# Substitutions in a minibinder against a DUF3846 protein

The target is a DUF3846 domain-containing protein from Actinomycetospora.

Target sequence: MVHPLIARPDYLTALWLPAEGGVTTVRLSLDADQRGDELAALVGGLLDVVRLDEHTDMWINDLGVWGWREPNVMATRVAGAHGMDLQPYHGPVVLTGGADARGDTVGLDDTTATMLASVAFYGATEGPIRPDEIDGHRFYEFDARRYRHGA

The site is a mostly helical surface bordered by loops, and the starting design is a helical minibinder of 63 residues.

Starting sequence: MKSIREKVLDLLEEIFEKFPEVRKYFIFIYKKVAKGEFTDEELEDVYEILESVKKDLEERRKQ

Folding the sequences together gives this model.
């Protein structure tokens, strides 16, 4: 029986949703301490997590409402699609997969990233938050160019 | 002969029927496609992406 090591990438794929809008694919470290620093830099402050479902975590700035006056519309759409619709989210966010059995962060696969980006660009926000105009046809052409902390 | 727009709408309807849990991610794209808010070039790209999504969802269900 042959059981070759399956080559795994040396990064976790995630989506960065800047406070001003947009969806950027980013690569996070497999090392948990380094990844924590990367996530904190991407969200612009103290890190917190919102579990959207067993397959998706949304990493936020714990003090985002104090740092960003306007809601992050795309992050709020993603959260609302998962039932987290009681209030808007503020500041940049990062979307990852959920946690594995050991509690370690899992990266996004392509299908999940596509589904999250779709609702970020084209979804509606219920309640007082109105959908903004979206440049949705372009998000697959952008990579880490707008990512300032992991390049 | 179906247009690319009709192909995308049919594919989305198939995805929604087979995988109702993903409707929340794509329903607004469906509405925009139905309103003609995408070019044919964009629709070709959307179609390829949705076929890949459907294939992956079918693979997940087998596990």
């Amino acid at each position: 029986m042959v059981h070759p090591l399956i080559a795994r990438p040396d990064y976790l794929t995630a989506l960065w949703l800047p406070a001003e809008g947009g969806v950027t694919t980013v690569r996070l470290s497999l090392d948990a301490d380094q990844r924590g620093d990367e996530l904190a830099a991407l969200v612009g402050g103290l890190l917190d997590v919102v579990r959207l479902d067993e397959h998706t975590d949304m990493w936020i700035n714990d003090l985002g409402v104090w740092g960003w006056r306007e809601p992050n519309v795309m992050a709020t759409r993603v959260a609302g699609a998962h039932g987290m619709d009681l209030q808007p989210y503020h500041g940049p966010v990062v979307l990852t997969g959920g946690a594995d059995a050991r509690g370690d962060t899992v990266g996004l696969d392509d299908t999940t990233a596509t589904m999250l980006a779709s609702v970020a660009f084209y979804g509606a926000t219920e309640g007082p938050i109105r959908p903004d105009e979206i440049d949705g046809h372009r998000f697959y052409e952008f990579d880490a160019r707008r990512y300032r902390h992991g390049a | 002969m179906k247009s690319i727009r009709e192909k995308v709408l049919d594919l989305l309807e198939e995805i929604f029927e087979k995988f109702p849990e993903v409707r929340k991610y794509f329903i607004f794209i469906y509405k925009k496609v139905a309103k003609g808010e995408f070019t044919d070039e964009e629709l070709e790209d959307v179609y390829e992406i949705l076929e890949s999504v459907k294939k992956d969802l079918e693979e997940r269900r087998k596990q």

Binder helix 2 lies across target H82, M115, S118, V119 and Y122, while helix 3 meets target D109, T111, T112 and T114. All structures and outcomes here are computed predictions, plausible but untested by experiment. Each step modifies the template, meaning the best design so far.

## Step 1: K24->R/F26->R/F28->Y

In binder helix 2, K24 grazes target A81, H82 and V119, F26 rests on target M115 and S118, and F28 covers target Y122, G123 and A124. What the trio does, basically, is cut predicted binding sharply. No reliable pose emerges. Putting a charge in place of the nonpolar F26 may be responsible, but that substitution is not isolated.

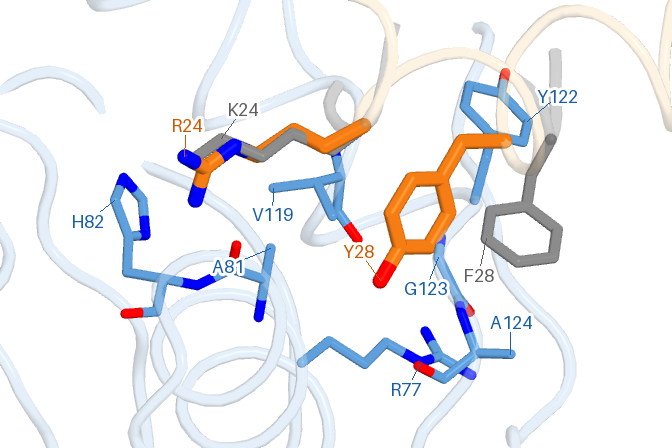
F28->Y and K24->R on the earlier pose near target H82 and Y122, with old side chains gray, new ones orange and target residues blue. In every panel, a dashed line is a polar contact in that particular model; only those that persist from model to model count as bonds in the text.

## Step 2: K31->G

Binder K31, in helix 2, has no lasting contact with the target. Per the model, K31->G probably leaves affinity about the same. Glycine makes no contact either, which suggests the lysine contributes little. The template keeps K31.

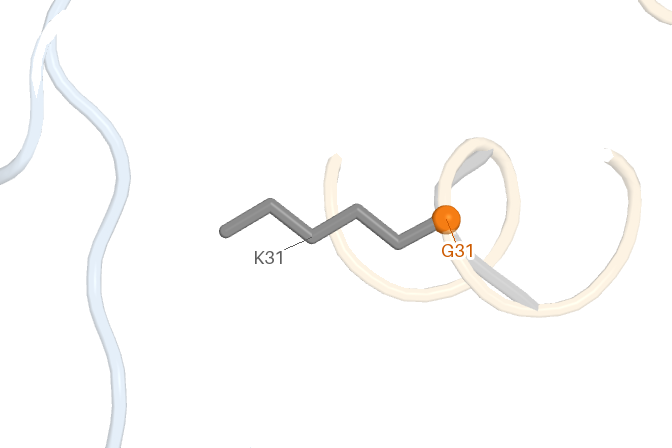
K31->G, with the old binder laid onto the new pose and no target residue close enough to draw.

## Step 3: Y25->R/F28->K/R60->K

Binder Y25 lies against target H82, M115 and V119, with a hydrogen bond to H82 and a backbone hydrogen bond to S118. Binder F28 covers target Y122 to A124. Binder R60, in helix 3, forms a salt bridge with target D109, touches T111 and hydrogen-bonds to T112. The combination is likely a large setback for predicted binding. The model cannot place the binder with confidence, perhaps because two rings give way to charges, perhaps because R60 is lost.

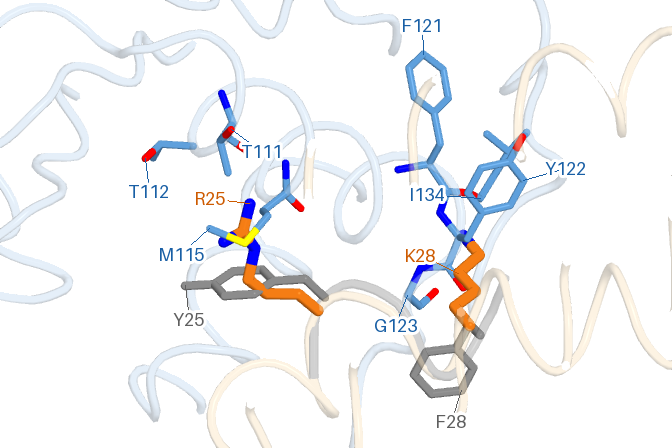
Y25->R and F28->K on the earlier pose, with target M115, F121 and Y122.

## Step 4: Y25->R/R60->L

Binder Y25 again sits between target H82 and M115, and binder R60 pairs with target D109. In essence, the two substitutions greatly reduce modelled binding. The pose is uncertain even with binder F28 retained, so that ring cannot make up for them.

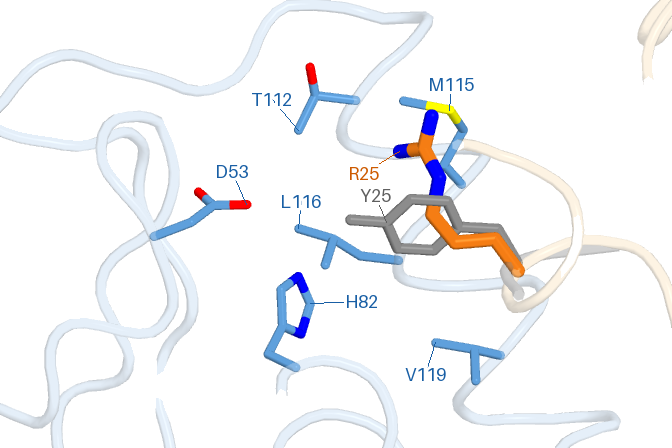
Y25->R on the earlier pose, among target H82, M115, L116 and V119.

## Step 5: R60->L

This step changes only binder R60, the partner of target D109, T111 and T112. Per the model, R60->L probably lowers affinity a great deal. No dependable pose remains. Leucine offers neither a charge nor a side-chain hydrogen bond, so these polar links appear to anchor helix 3. This loss alone could account for step 4.

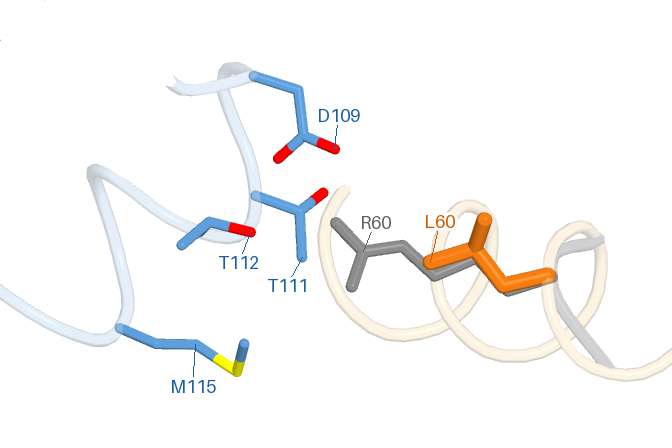
R60->L on the earlier pose, beside target D109, T111 and T112.

## Step 6: Y25->Q/F28->L

Binder Y25 contacts target H82, M115 and V119, and binder F28 contacts target Y122 to A124. The pair is predicted to be a major setback. The binder finds no settled position, although R60 is intact and no charge is added. Lost aromatic packing is a plausible cause, though the two positions cannot be separated.

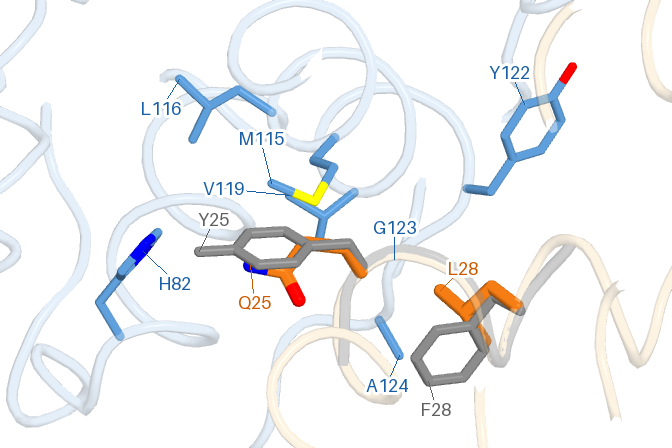
Y25->Q and F28->L on the earlier pose, with target H82, M115 and Y122.

## Step 7: Y25->I/K32->R

Binder Y25 hydrogen-bonds to target H82, and K32, further along helix 2, leans on target Y122. The net effect is a steep fall in expected binding. The model gives no trustworthy pose. Isoleucine may be too short to stand in for tyrosine, but K32->R could share the blame.

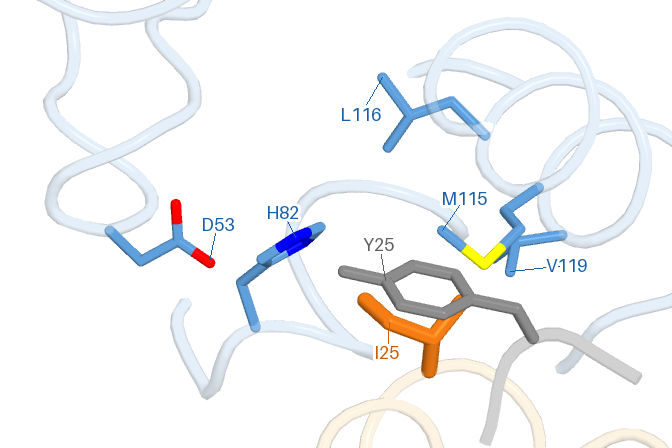
Y25->I among target H82, M115, L116 and V119.

## Step 8: F16->M/E42->D

Neither binder F16, in helix 1, nor E42, in helix 3, touches the target consistently. Per the model, the pair probably boosts affinity. The new residues also make no steady contact. Elsewhere, binder K24 gains a salt bridge to target D53, while binder F26 leaves target S118 and binder F28 leaves target Y122. The effect seems indirect, and the contacts do not clearly explain it. Both substitutions enter the template.

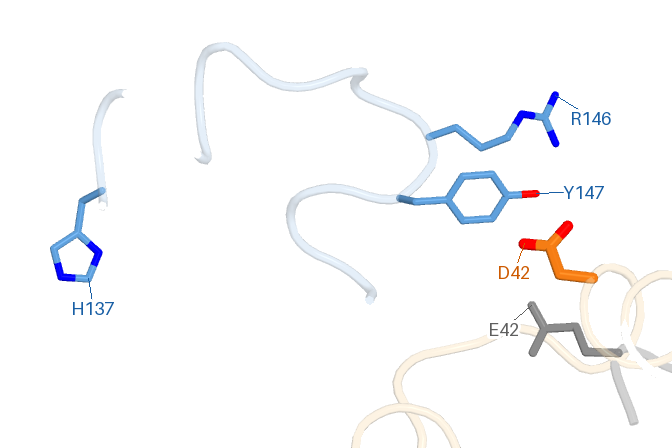
E42->D, with target H137, R146 and Y147.

## Step 9: D56->A

Binder D56, in helix 3, touches and hydrogen-bonds to target T111, close to the similarly negative target D109. D56->A is likely a setback for modelled binding. Alanine still touches T111, and binder F28 regains target Y122. Losing a polar side chain here may cost more than removing the repulsion saves.

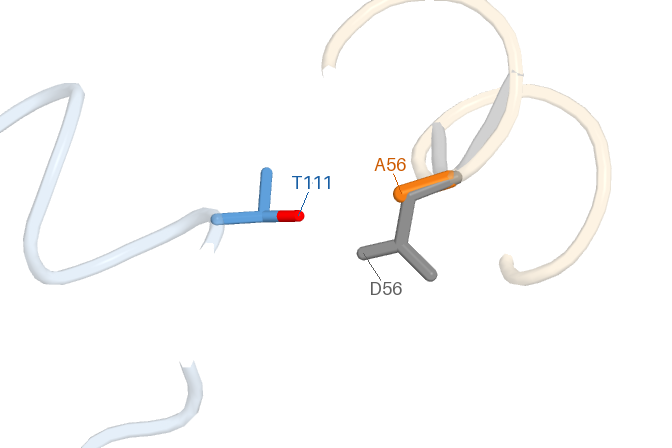
D56->A beside target T111, with the old binder laid onto the new pose.

## Step 10: F26->M/R60->K

Binder F26 rests on target M115, and binder R60 bridges to target D109. What this pair does is weaken predicted binding severely. No convincing pose survives, though both swaps are conservative. Lysine may lack the reach and hydrogen-bonding geometry of arginine, or methionine may replace the ring poorly.

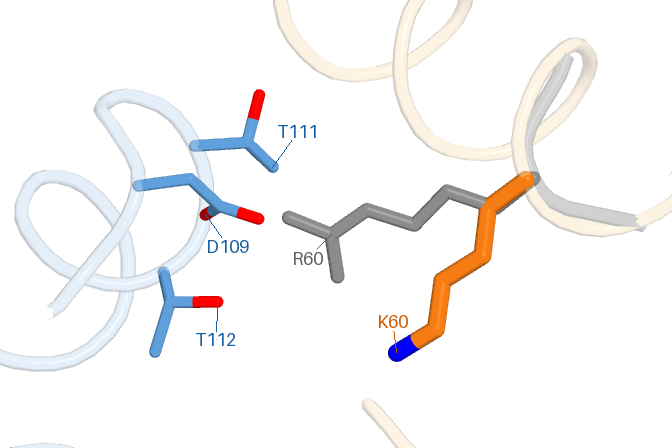
R60->K on the earlier pose, beside target D109, T111 and T112.

## Step 11: K24->V/F38->W/D56->A

Binder K24 pairs with target D53, binder loop residue F38 meets target Y122, and binder D56 bonds to target T111. According to the model, affinity probably drops far. The binder's placement is unresolved. D56->A is already unfavorable alone, and a lost salt bridge or an oversized tryptophan may add to the cost.

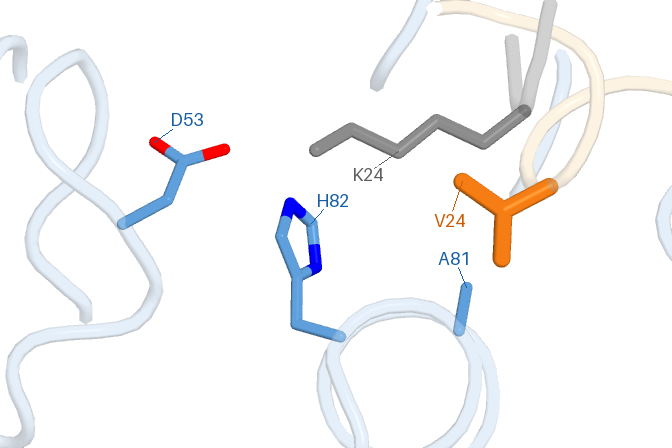
K24->V near target D53, A81 and H82.

## Step 12: F28->Y

In this template, binder F28 lies over target loop residues G123 and A124. F28->Y is likely a wash for predicted binding. Tyrosine keeps the same contacts, and its hydroxyl apparently finds nothing useful to do. The template is unchanged.

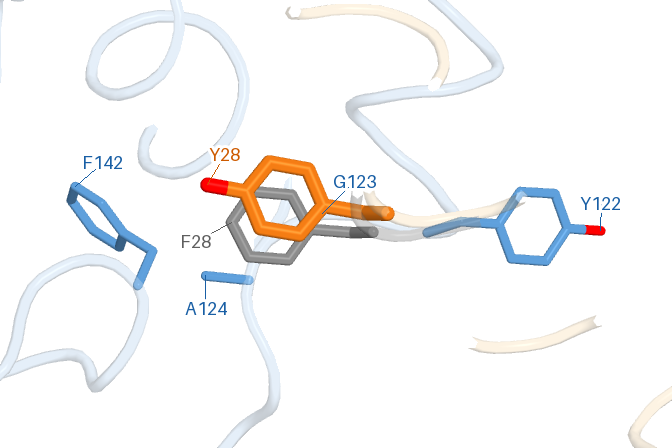
F28->Y, with target Y122, G123, A124 and F142.

## Step 13: F28->G

This substitution removes the binder ring that covers target G123 and A124. What it does, basically, is boost predicted binding. The pose shifts, leaving G28 just brushing target Y122. Binder Y25 picks up packing against target V119, and binder K24 loses target D53. Less bulk may let helix 2 seat more comfortably. G28 joins the template.

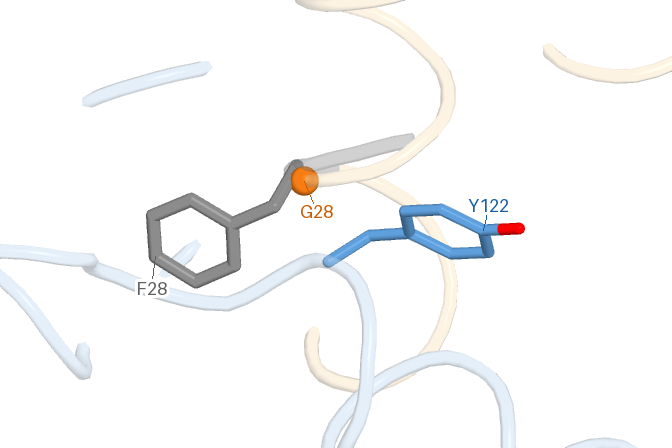
F28->G beside target Y122, with the old binder laid onto the new pose.

## Step 14: G28->F/K32->R

Binder G28 skims target Y122, and binder K32 rests against it. Per the model, the pair probably lowers affinity. In a shifted pose, F28 meets target A81, while R32 hydrogen-bonds to the backbone of target Y122 and G123 but approaches the positive R77. Binder Y25 trades target H82 and S118 for L116, and binder K24 recovers target D53. Restored bulk, charge repulsion or both may outweigh the new bonds.

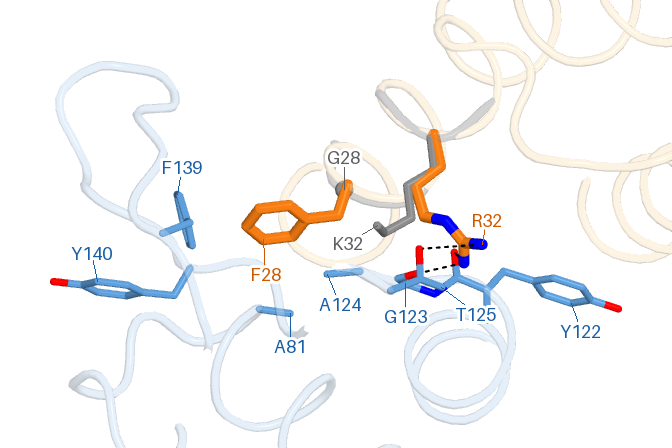
K32->R and G28->F near target A81, Y122 and G123, with the old binder laid onto the new pose.

## Step 15: G28->F/V46->I

Binder G28 lightly touches target Y122, while V46, in helix 3, has no regular target partner. The pair is likely a large setback in computed binding. The binder moves, F28 covers target Y122 to A124, binder K24 regains target D53, and I46 makes no steady contact. Reversing step 13 presumably hurts, but the contacts do not explain the size of the drop.

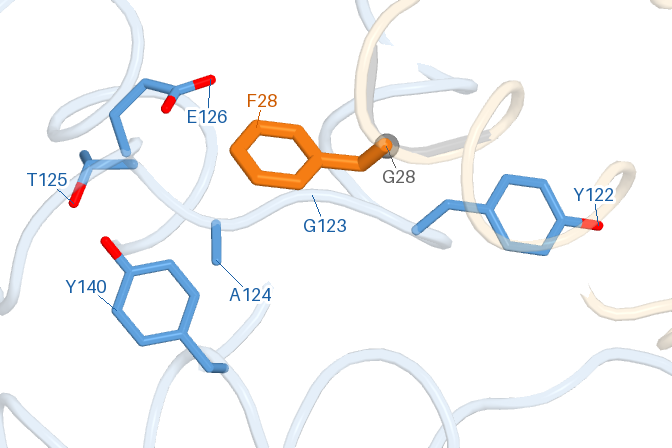
G28->F near target Y122, G123 and A124, with the old binder laid onto the new pose.

## Step 16: L57->S

Binder L57, in helix 3, presses against target T111. Put simply, L57->S reduces predicted binding by a wide margin. Serine loses the contact and the pose shifts, taking binder D56 away from target D109. Leucine's nonpolar bulk probably helps hold this end of the helix in place.

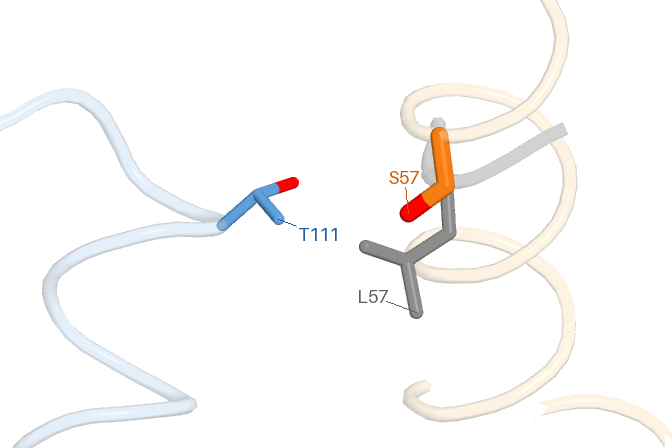
L57->S beside target T111.

## Step 17: G28->R/F38->M/R60->I

Binder G28 grazes target Y122, binder F38 sits against that same ring, and binder R60 pairs with target D109. The model suggests a much lower affinity. It yields no credible pose, as with every other replacement of R60. The missing salt bridge is a likely contributor, though the other substitutions may matter too.

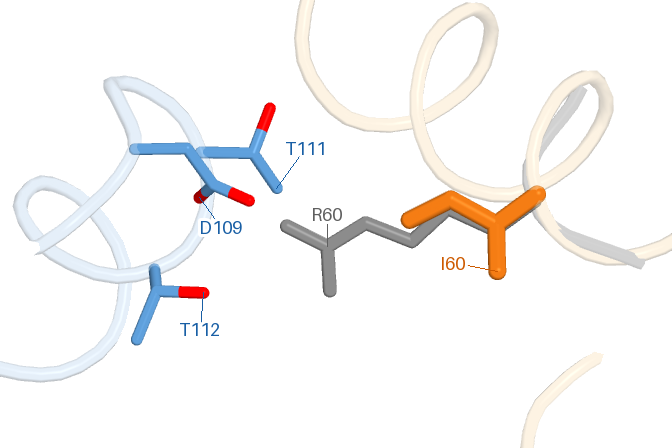
R60->I on the earlier pose, beside target D109, T111 and T112.

## Step 18: K31->L/V46->I/D56->S

Binder K31 and V46 have no stable target contacts, and binder D56 hydrogen-bonds to target T111 near D109. The trio is likely an improvement in predicted binding. The pose shifts, with L31 against target F142 and Y147, I46 against target Y122, and S56 touching target T111 without the hydrogen bond or the repulsion. Binder K24 engages target D53 and H82, while binder Y25 exchanges target H82 and S118 for L116. New nonpolar packing on aromatic rings may explain the gain, though no single substitution can be credited. All three are kept.

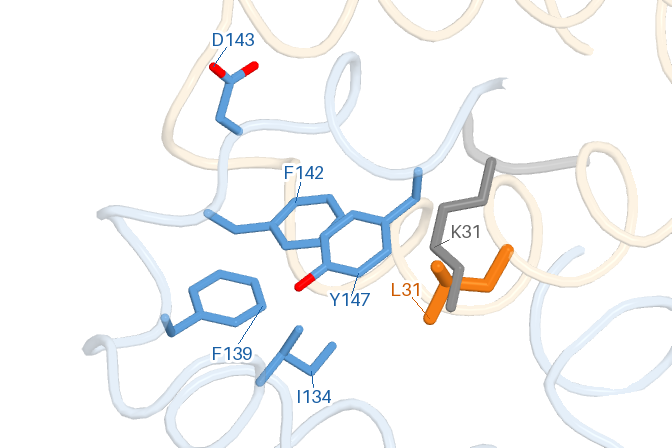
K31->L among target F139, F142 and Y147.

## The design with F16->M/F28->G/K31->L/E42->D/V46->I/D56->S

Step 18 gives the best design overall, predicted to bind far better than the start and modelled with a confident interface.

Final sequence: MKSIREKVLDLLEEIMEKFPEVRKYFIGIYLKVAKGEFTDEDLEDIYEILESVKKSLEERRKQ

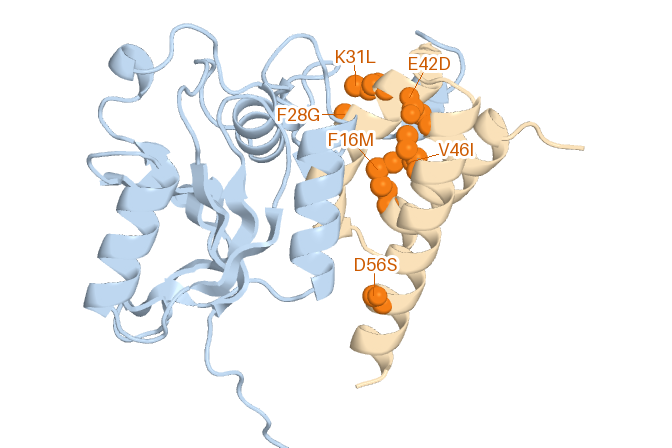
The final complex, with the target pale blue, the binder pale orange and side chains that differ from the start as orange spheres.

## What this target wants from a binder

The predictions most clearly favor arginine at binder position 60, facing target D109, and leucine at 57, against target T111. They also favor aromatic Y25 and F26 on target M115, although these are only ever replaced alongside other residues. At binder position 28, glycine is preferred to an aromatic ring.

The best model surrounds target Y122 with nonpolar binder I29, F38 and I46, and covers target F139, F142 and Y147 with binder I27 and L31. Salt bridges join binder K24 to target D53, and binder D10 and E13 to target R148. Binder M16 and D42 are favored as a pair, and L31, I46 and S56 as a set.

On the binder, the predictions argue against replacing R60, shrinking L57 to serine, placing alanine at 56, giving up the rings at 25 and 26, or restoring bulk at 28.